# Shaping an antibody interface for HypA

The target is the hydrogenase maturation nickel metallochaperone HypA from Butyricicoccus.

Target sequence: MHEGAVCREILLIAERAAQQHGIRDITGITLAVGAQSCVNPAQLQFFFEIAKQGTQASHAVLTIEQDDTITGARQEFVRGIEGD

Starting antibody Fv, with heavy (HC) and light (LC) chains each numbered sequentially: VH: EVQLQESGPSLVKPSQTLSLTCSVTGDSITYYAYSWIRKFPGNKLEYMGYITSTGETDYHPSLKSRISITRDTSKNQYYLQLNSVTTEDTATYYCASASLDVWGAGTTVTVSS VL: DIVLTQSPATLSVTPGDSVSLSCRASQSINGDLHWYQQKSHESPRLLIKYASELESGIPSRFSGSGSGTDFTLSINSVETEDFGMYFCQQFFEPPLTFGGGTKLEIK

Predicted starting complex, target first:
Amino acid sequence: MHEGAVCREILLIAERAAQQHGIRDITGITLAVGAQSCVNPAQLQFFFEIAKQGTQASHAVLTIEQDDTITGARQEFVRGIEGD
Amino acid sequence: EVQLQESGPSLVKPSQTLSLTCSVTGDSITYYAYSWIRKFPGNKLEYMGYITSTGETDYHPSLKSRISITRDTSKNQYYLQLNSVTTEDTATYYCASASLDVWGAGTTVTVSS
Amino acid sequence: DIVLTQSPATLSVTPGDSVSLSCRASQSINGDLHWYQQKSHESPRLLIKYASELESGIPSRFSGSGSGTDFTLSINSVETEDFGMYFCQQFFEPPLTFGGGTKLEIK
């Protein structure tokens, strides 16, 4: 699992959601992570903090939540965004 | 404007612990990840590890058994501890933002008897 | 670990020359490569982000290109202030690694 690729996908999803809801400055992104996810949280935070520079999410805080109810192959979901 | 400044001893004896402080001004360390990098004699750079805006850490595998990066958000400082140093740890130590766009001035540490 | 191999190790030029510095990755890193300059007694300075994006405040004579495994830093018309060390770094996967550097020196 390449955490950099996960972060780029997270940012793409967040930007699409921001466009749909009229948010111009994303201040928060919540990611839900299942028990079978290979994501390393520290590496994900680190790569997110690099990847967000120059985007609508440049001031955003990534919150990673464990959600053991997640089943199936996809183990990482953007649960929500916050912003102005 | 974010600024970083390293501080700590310039001379450490073998087998001791090297302890360095990075003081950050111009923004809160709760907003960004920060890193320690070192430059050996001969101009080789090594990325030692990082601490994220939420306090998670990760380290270079070769250092994992003896490195610790911590922070004090009330002082807006983060720290490097490197245990059991040898002469091969002689280097200039830098603190930097995670994106490596902002670096401290560096502090040269010599490990010698 | 991803190894970055920089060549040449030393490049001797006269101010006004145009030069290219090579960085080769041991595996594909897409475009997740940054370039730094370090002059004597200074800390490294970021020049190029993501292989080709010029950092704010960096002169336009610097440019970067490449993707995958082969990357190039170009300096059009070298100025006396450009002499020093140049490093590439990958941000593709941990551990993050630097190239061995190219020394740009006056002929």
């Amino acid at each position: 699992m390449h955490e950099g690729a996960v972060c780029r996908e997270i940012l793409l999803i967040a930007e699409r959601a921001a466009q749909q809801h009229g948010i111009r400055d994303i201040t928060g992104i919540t990611l839900a992570v299942g028990a079978q996810s290979c994501v390393n949280p520290a590496q994900l935070q680190f790569f997110f903090e690099i990847a967000k520079q120059g985007t609508q999410a440049s001031h955003a805080v990534l919150t990673i939540e464990q959600d053991d109810t997640i089943t199936g192959a996809r183990q990482e979901f953007v649960r929500g965004i916050e912003g102005d | 404007e974010v600024q970083l400044q390293e501080s700590g001893p310039s001379l450490v004896k073998p087998s001791q612990t090297l302890s360095l402080t990075c003081s950050v001004t111009g923004d809160s360390i709760t907003y960004y990840a920060y890193s320690w990098i070192r430059k050996f004699p001969g101009n080789k750079l090594e990325y030692m590890g990082y601490i994220t805006s939420t306090g998670e850490t990760d380290y270079h595998p070769s250092l994992k058994s003896r490195i610790s990066i911590t922070r004090d958000t009330s002082k807006n400082q983060y720290y490097l501890q490197l245990n059991s140093v040898t002469t091969e740890d002689t280097a200039t130590y830098y603190c930097a933002s995670a994106s490596l766009d902002v670096w401290g001035a560096g502090t040269t540490v010599t490990v010698s008897s | 670990d991803i190894v970055l191999t920089q060549s040449p190790a030393t490049l001797s030029v006269t101010p006004g020359d145009s030069v290219s510095l090579s960085c080769r990755a041991s595996q594909s890193i897409n475009g997740d490569l940054h370039w730094y300059q370090q002059k004597s007694h200074e800390s490294p300075r970021l020049l190029i982000k993501y292989a080709s994006e010029l950092e704010s405040g960096i002169p336009s004579r610097f440019s970067g290109s490449g993707s995958g495994t082969d990357f190039t830093l170009s300096i059009n018309s070298v100025e006396t202030e450009d002499f020093g060390m140049y490093f590439c770094q990958q941000f593709f996967e941990p551990p993050l690694t630097f190239g061995g550097g190219t020394k740009l020196e006056i002929k």

Nothing here has been measured in a laboratory: every structure and every effect on binding is a computed prediction.

## The heavy chain and the target helix

What does HC Tyr50Val do to the starting design? The mutant ranks worse. In CDR-H2, the tyrosine rests against target Ala42 and Phe46 and hydrogen bonds to the backbone of Ala42. The mutant cannot be placed reliably, but valine is probably too short for this job, and it has no hydroxyl.

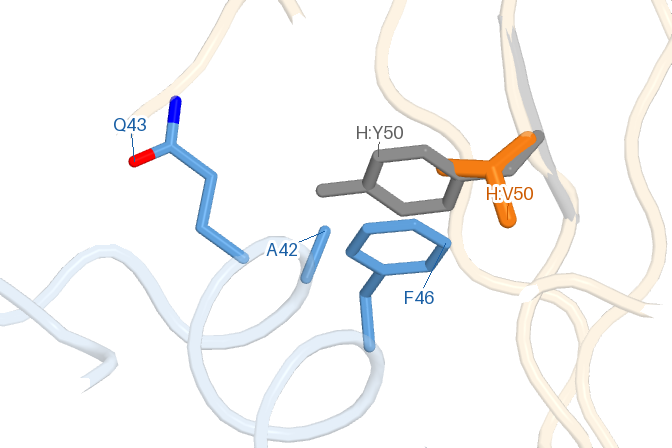
HC Tyr50Val overlaid on the parent pose near target Ala42, Gln43 and Phe46, with the old side chain gray, the new one orange and target residues blue. Only one of the repeated predictions is pictured each time, with dashes for its possible hydrogen bonds; the text follows the consensus of the predictions, so the two can differ.

How does HC Tyr50Arg + HC Ser53Thr fare? Predicted binding is sharply reduced. Besides removing the aromatic ring, this alters a serine that hydrogen bonds to target Glu49 through both backbone and side chain. No dependable pose emerges, and the two effects cannot be separated.

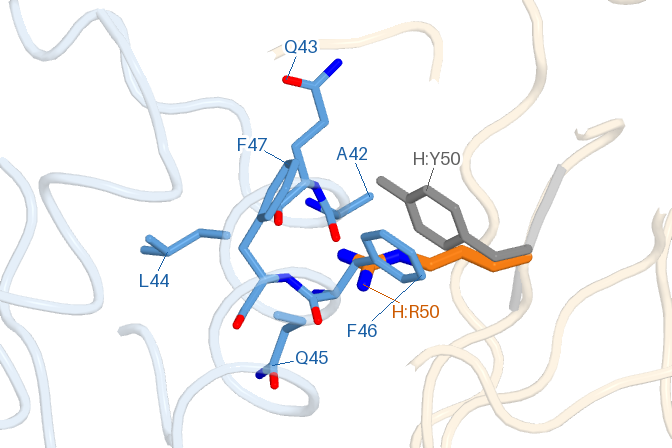
HC Tyr50Arg overlaid on the parent pose, beside target residues Ala42 through Phe47.

What about HC Tyr31Ser + LC Glu93Lys? The pair is predicted to be neutral, so the parent sequence stays. HC Tyr31 only grazes target Lys52, whereas the serine makes a backbone hydrogen bond to it. LC Glu93 brushes target His2 and Phe47, and the lysine finds no lasting partner. Neither original side chain seems to contribute much here.

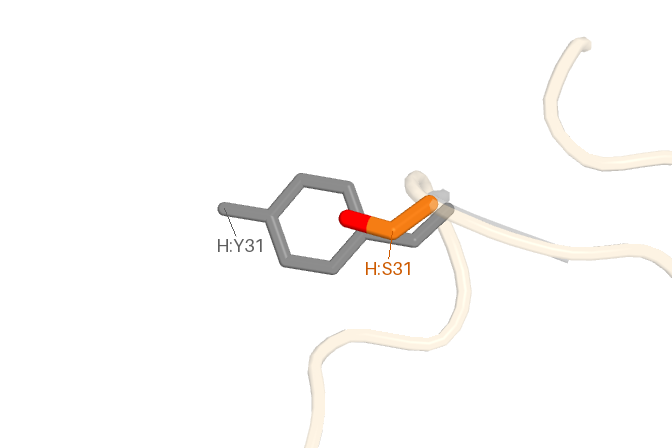
HC Tyr31Ser, with no target residue near enough to be drawn.

What happens with HC Ser53Arg alone? It ranks far worse. Arginine might seem a natural partner for the acidic target Glu49, but the mutant has no trustworthy pose. Its long side chain plausibly cannot reproduce the serine's close hydrogen bonding.

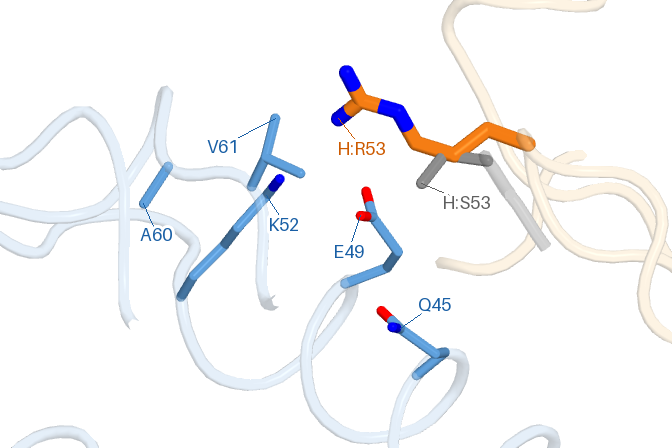
HC Ser53Arg with target Gln45, Glu49, Lys52 and Val61.

And HC Ser53Tyr + LC Pro94Leu? Predicted binding is essentially unchanged, and neither change is kept. The tyrosine gives up the bonds to target Glu49 but lies against Gln45, Val61 and Leu62, bonding to the backbone of Leu62. HC Thr52 and HC Thr54 gain hydrogen bonds to target Gln45. The leucine retains the proline's contacts with target Gln43 and Phe47 and adds Phe46. These gains may offset the loss, so size alone does not decide what HC position 53 accepts.

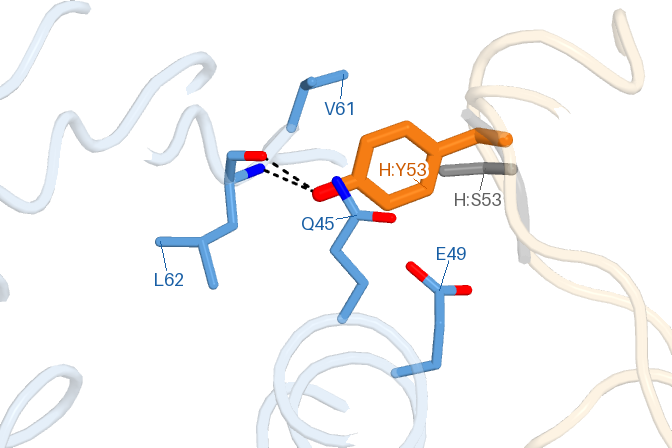
HC Ser53Tyr with target Gln45, Glu49, Val61 and Leu62.

## The rim and the patch around target Phe46

Does HC Tyr32Arg make a difference? It is predicted to be neutral and is not carried forward. Both residues merely skim target Glu49 and Gln53, suggesting that this CDR-H1 position does little in the present pose.

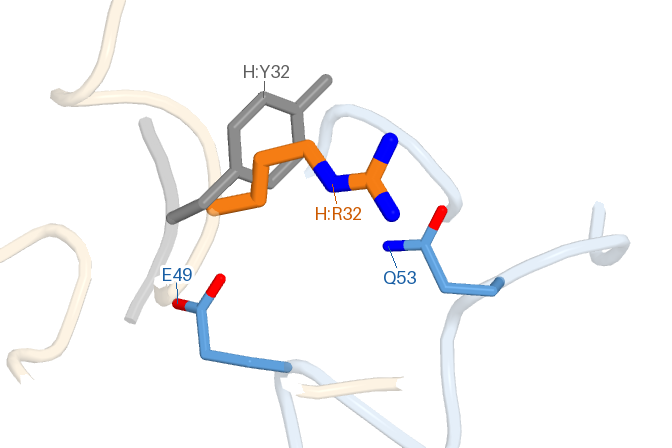
HC Tyr32Arg with target Glu49 and Gln53.

Where does HC Ala98Ser + LC Leu96Ser land? It ranks about level with the parent sequence, which is retained. Both original residues press on target Phe46, while the HC serine touches the target only lightly and the LC serine has no steady contact. HC Ala33 and LC Phe91 pick up contact with that same ring, perhaps compensating for the lost nonpolar packing.

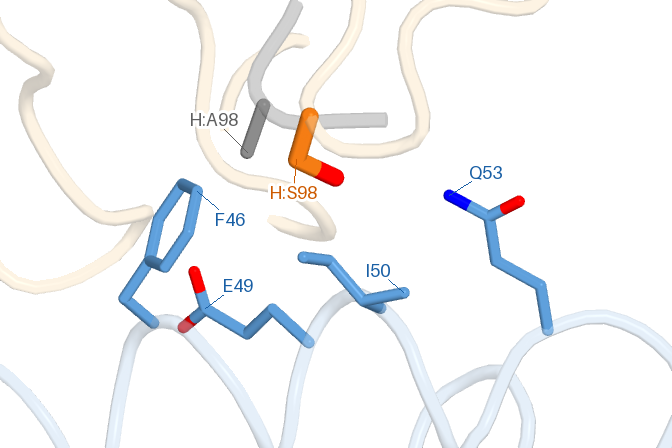
HC Ala98Ser with target Phe46, Glu49, Ile50 and Gln53.

What is the effect of HC Glu56His? Predicted binding is about the same, so the starting design remains the parent sequence. Histidine sits against target Ala42 as glutamate does, while HC Tyr50 loses its hydrogen bond to that residue's backbone. Simply removing the negative charge appears to offer little.

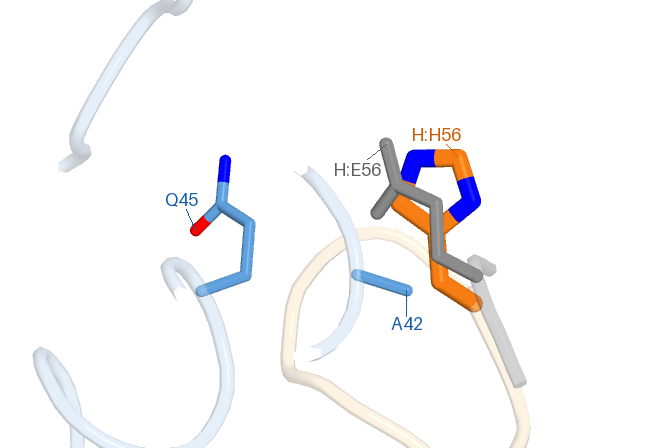
HC Glu56His with target Ala42 and Gln45.

How does HC Thr54Gln + LC Leu96Phe compare? It ranks far better and becomes the parent sequence. The threonine grazes target Gln45, and the glutamine extends that light touch to Glu49 and Val61. In CDR-L3, leucine meets only target Phe46, whereas phenylalanine meets Phe47 too. Elsewhere, HC Tyr32 bonds to the backbone of target Ser58, HC Ala33 shifts its packing from target Glu49 to Phe46, and HC Ala98 reaches target Ile50. An aromatic ring joining the target's phenylalanines is an attractive explanation, although neither change is tested alone.

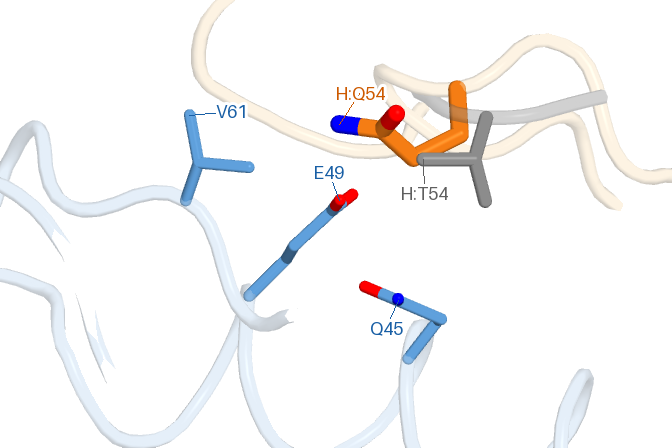
HC Thr54Gln with target Gln45, Glu49 and Val61.

## The loops flanking the helix

On this parent sequence, what does HC Ser53Ile + LC Phe91Leu do? It is predicted to be strongly deleterious. Isoleucine lacks the hydroxyl that bonds to target Glu49, and leucine replaces a ring lying against target Phe46. Either could matter, and there is no reliable pose to help decide.

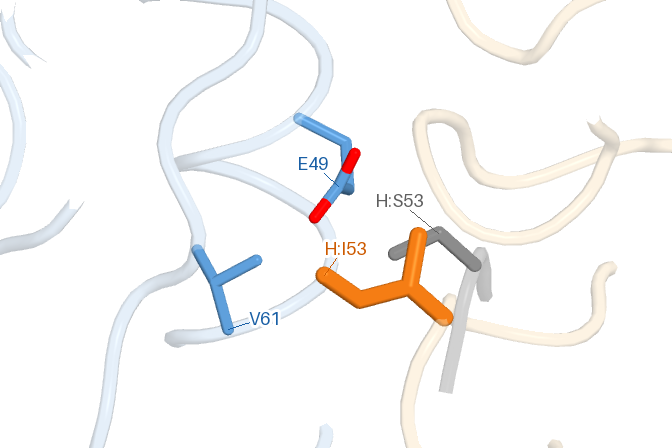
HC Ser53Ile with target Glu49 and Val61.

What follows from HC Tyr32Asn? Predicted binding is reduced. The tyrosine now lies along target Lys52 and Gln53 and bonds to the backbone of Ser58, while asparagine offers only a hydrogen bond to Gln53. HC Tyr31 also loses contact with target His59. Arginine was tolerated when the tyrosine was scarcely engaged, so the position's value seems to depend on the parent sequence.

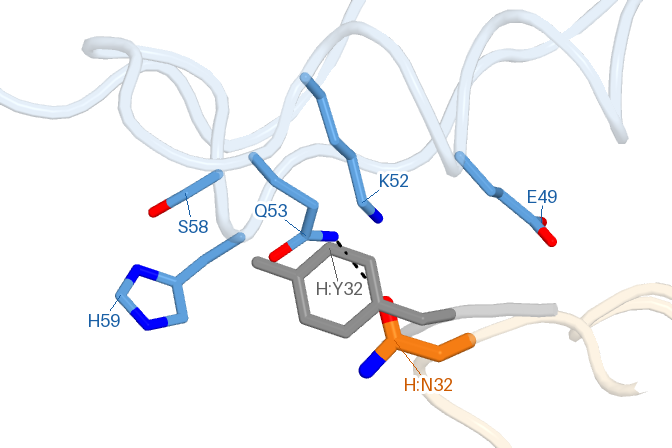
HC Tyr32Asn with target Lys52, Gln53, Ser58 and His59.

How about LC Pro94Val? The change is predicted to be neutral and is set aside. Proline rests on target Gln43, which valine only brushes, while LC Phe91 gains contact with target Ile50. These small shifts may cancel.

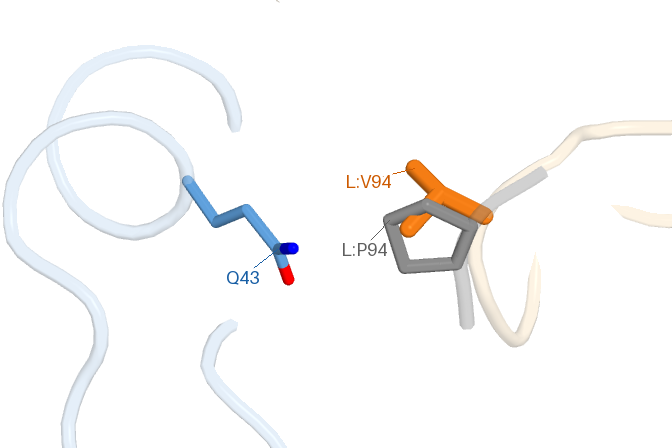
LC Pro94Val with target Gln43.

What comes of HC Tyr31Gly + HC Tyr32Trp? The mutant ranks far worse. The parent's tyrosines together engage target Lys52, Gln53, Ser58 and His59, and their replacements cannot be positioned with confidence. Glycine may loosen the loop, and tryptophan is bulkier and lacks the hydroxyl, but their shares in the result are unknown.

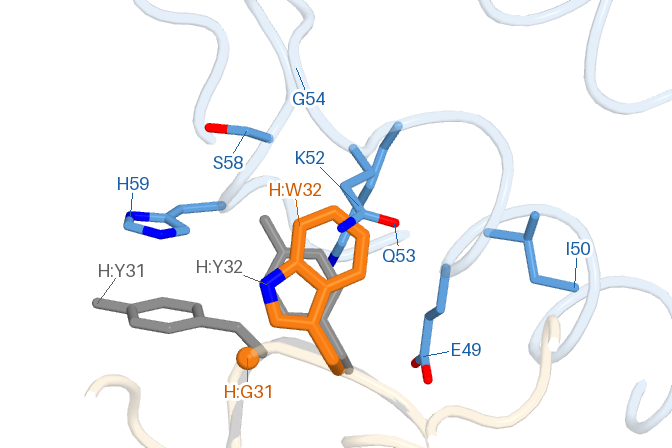
HC Tyr31Gly + HC Tyr32Trp overlaid on the parent pose near target Lys52, Gln53, Ser58 and His59.

Where does HC Glu56Leu rank? It ranks better and becomes the parent sequence. Glutamate lies against target Ala42 and Gln45, while leucine covers Pro41 and Ala42. HC Thr52 and HC Gln54 also gain contact with target Gln45. Proline and alanine present a nonpolar surface, which may explain why leucine helps where the more polar histidine, on an earlier parent, does not.

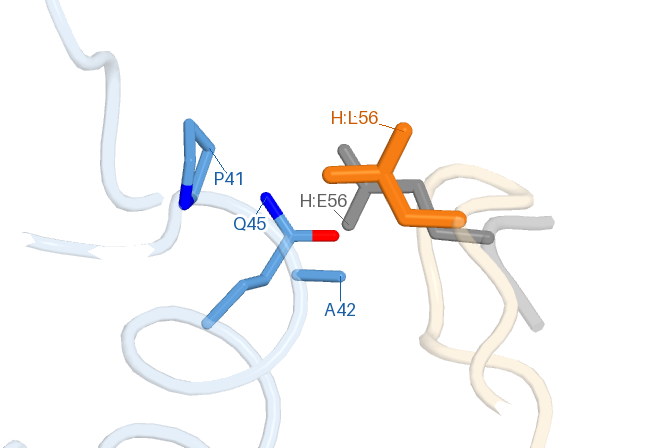
HC Glu56Leu with target Pro41, Ala42 and Gln45.

## The aromatic patch and the target's N-terminus

What does LC Phe91Ser + LC Pro94Val bring? Predicted binding is improved, and both changes join the parent sequence. LC Phe91 contacts target Phe46, Phe47 and Ile50, whereas the serine only grazes Phe47. However, valine extends the proline's contact with target Gln43 to Phe46 and Phe47. LC Phe96 also reaches target Ile50, and HC Ser99 bonds to target Gln53. Since valine alone was neutral earlier, removing the ring may let its neighbours settle closer, though the serine is never tested alone.

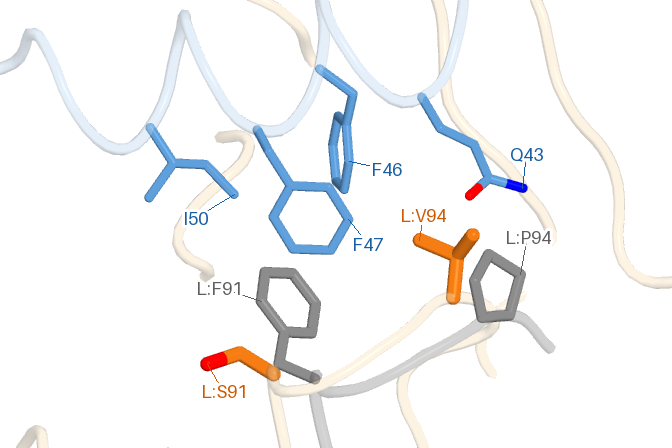
LC Phe91Ser + LC Pro94Val with target Gln43, Phe46, Phe47 and Ile50.

How does the design respond to HC Ser35Phe? The change is predicted to be strongly deleterious. Serine hardly reaches target Phe46, and phenylalanine does pack against it. Yet HC Tyr32 trades its contacts with target Lys52 and Ser58 for a bond to His59, and HC Thr52 loses its bond to target Gln45. The added bulk probably pushes the surrounding loops out of register.

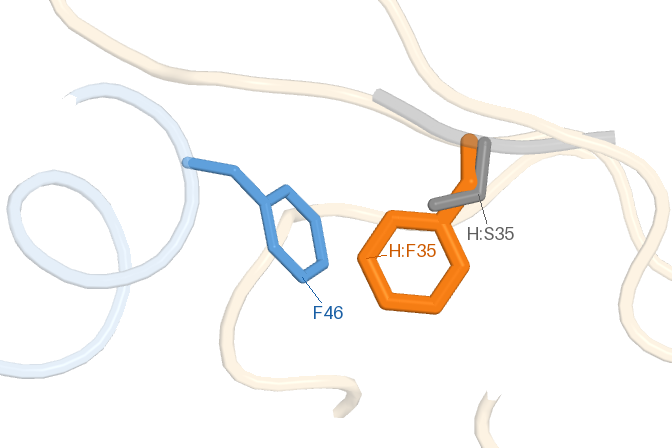
HC Ser35Phe with target Phe46.

And what of LC Phe92Ser? It ranks worse. The phenylalanine lies against target His2 and makes a backbone hydrogen bond to it, while serine only skims His2 and Phe47. The ring likely helps hold this edge of the interface together.

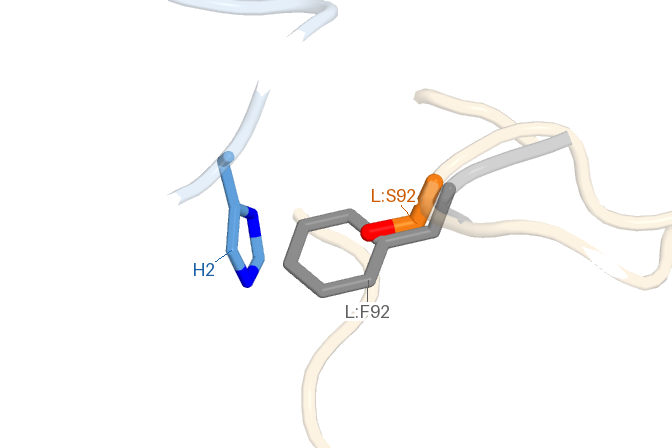
LC Phe92Ser with target His2.

## The interface as a whole

The best design carries HC Thr54Gln + HC Glu56Leu + LC Phe91Ser + LC Pro94Val + LC Leu96Phe. It ranks far better than the start, and its interface is predicted with confidence.

Final sequence: VH: EVQLQESGPSLVKPSQTLSLTCSVTGDSITYYAYSWIRKFPGNKLEYMGYITSQGLTDYHPSLKSRISITRDTSKNQYYLQLNSVTTEDTATYYCASASLDVWGAGTTVTVSS VL: DIVLTQSPATLSVTPGDSVSLSCRASQSINGDLHWYQQKSHESPRLLIKYASELESGIPSRFSGSGSGTDFTLSINSVETEDFGMYFCQQSFEVPFTFGGGTKLEIK

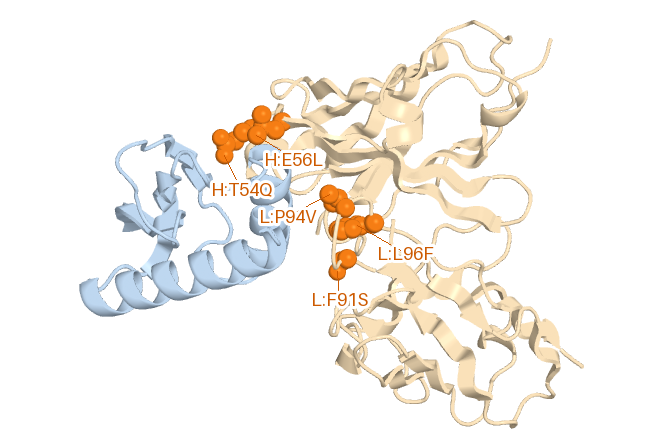
The whole final complex, with the target pale blue, the binder pale orange and side chains that differ from the start as orange spheres.

The predictions favor a closely fitted nonpolar cover for target Phe46, Phe47 and Ile50: aromatic rings at HC Tyr50 and LC Phe96, with compact side chains at HC Ala33, HC Ala98 and LC Val94, the last paired with a small LC Ser91. At the edges, they favor an aliphatic HC Leu56 over target Pro41 and Ala42, and an aromatic LC Phe92 against target His2.

Around this core, the modelled interface uses hydrogen bonding groups. HC Ser53 meets target Glu49, HC Thr52 and HC Gln54 meet target Gln45, HC Asp58 meets target Gln43, and HC Ser99 meets target Gln53. HC Tyr31 and HC Tyr32 combine packing and hydrogen bonding around target Lys52, Ser58 and His59.

The predictions argue against bulk at HC position 35, against giving up the bonds of HC Ser53 without replacement contacts, and against trading the engaged rings of HC Tyr32, HC Tyr50 or LC Phe92 for small side chains.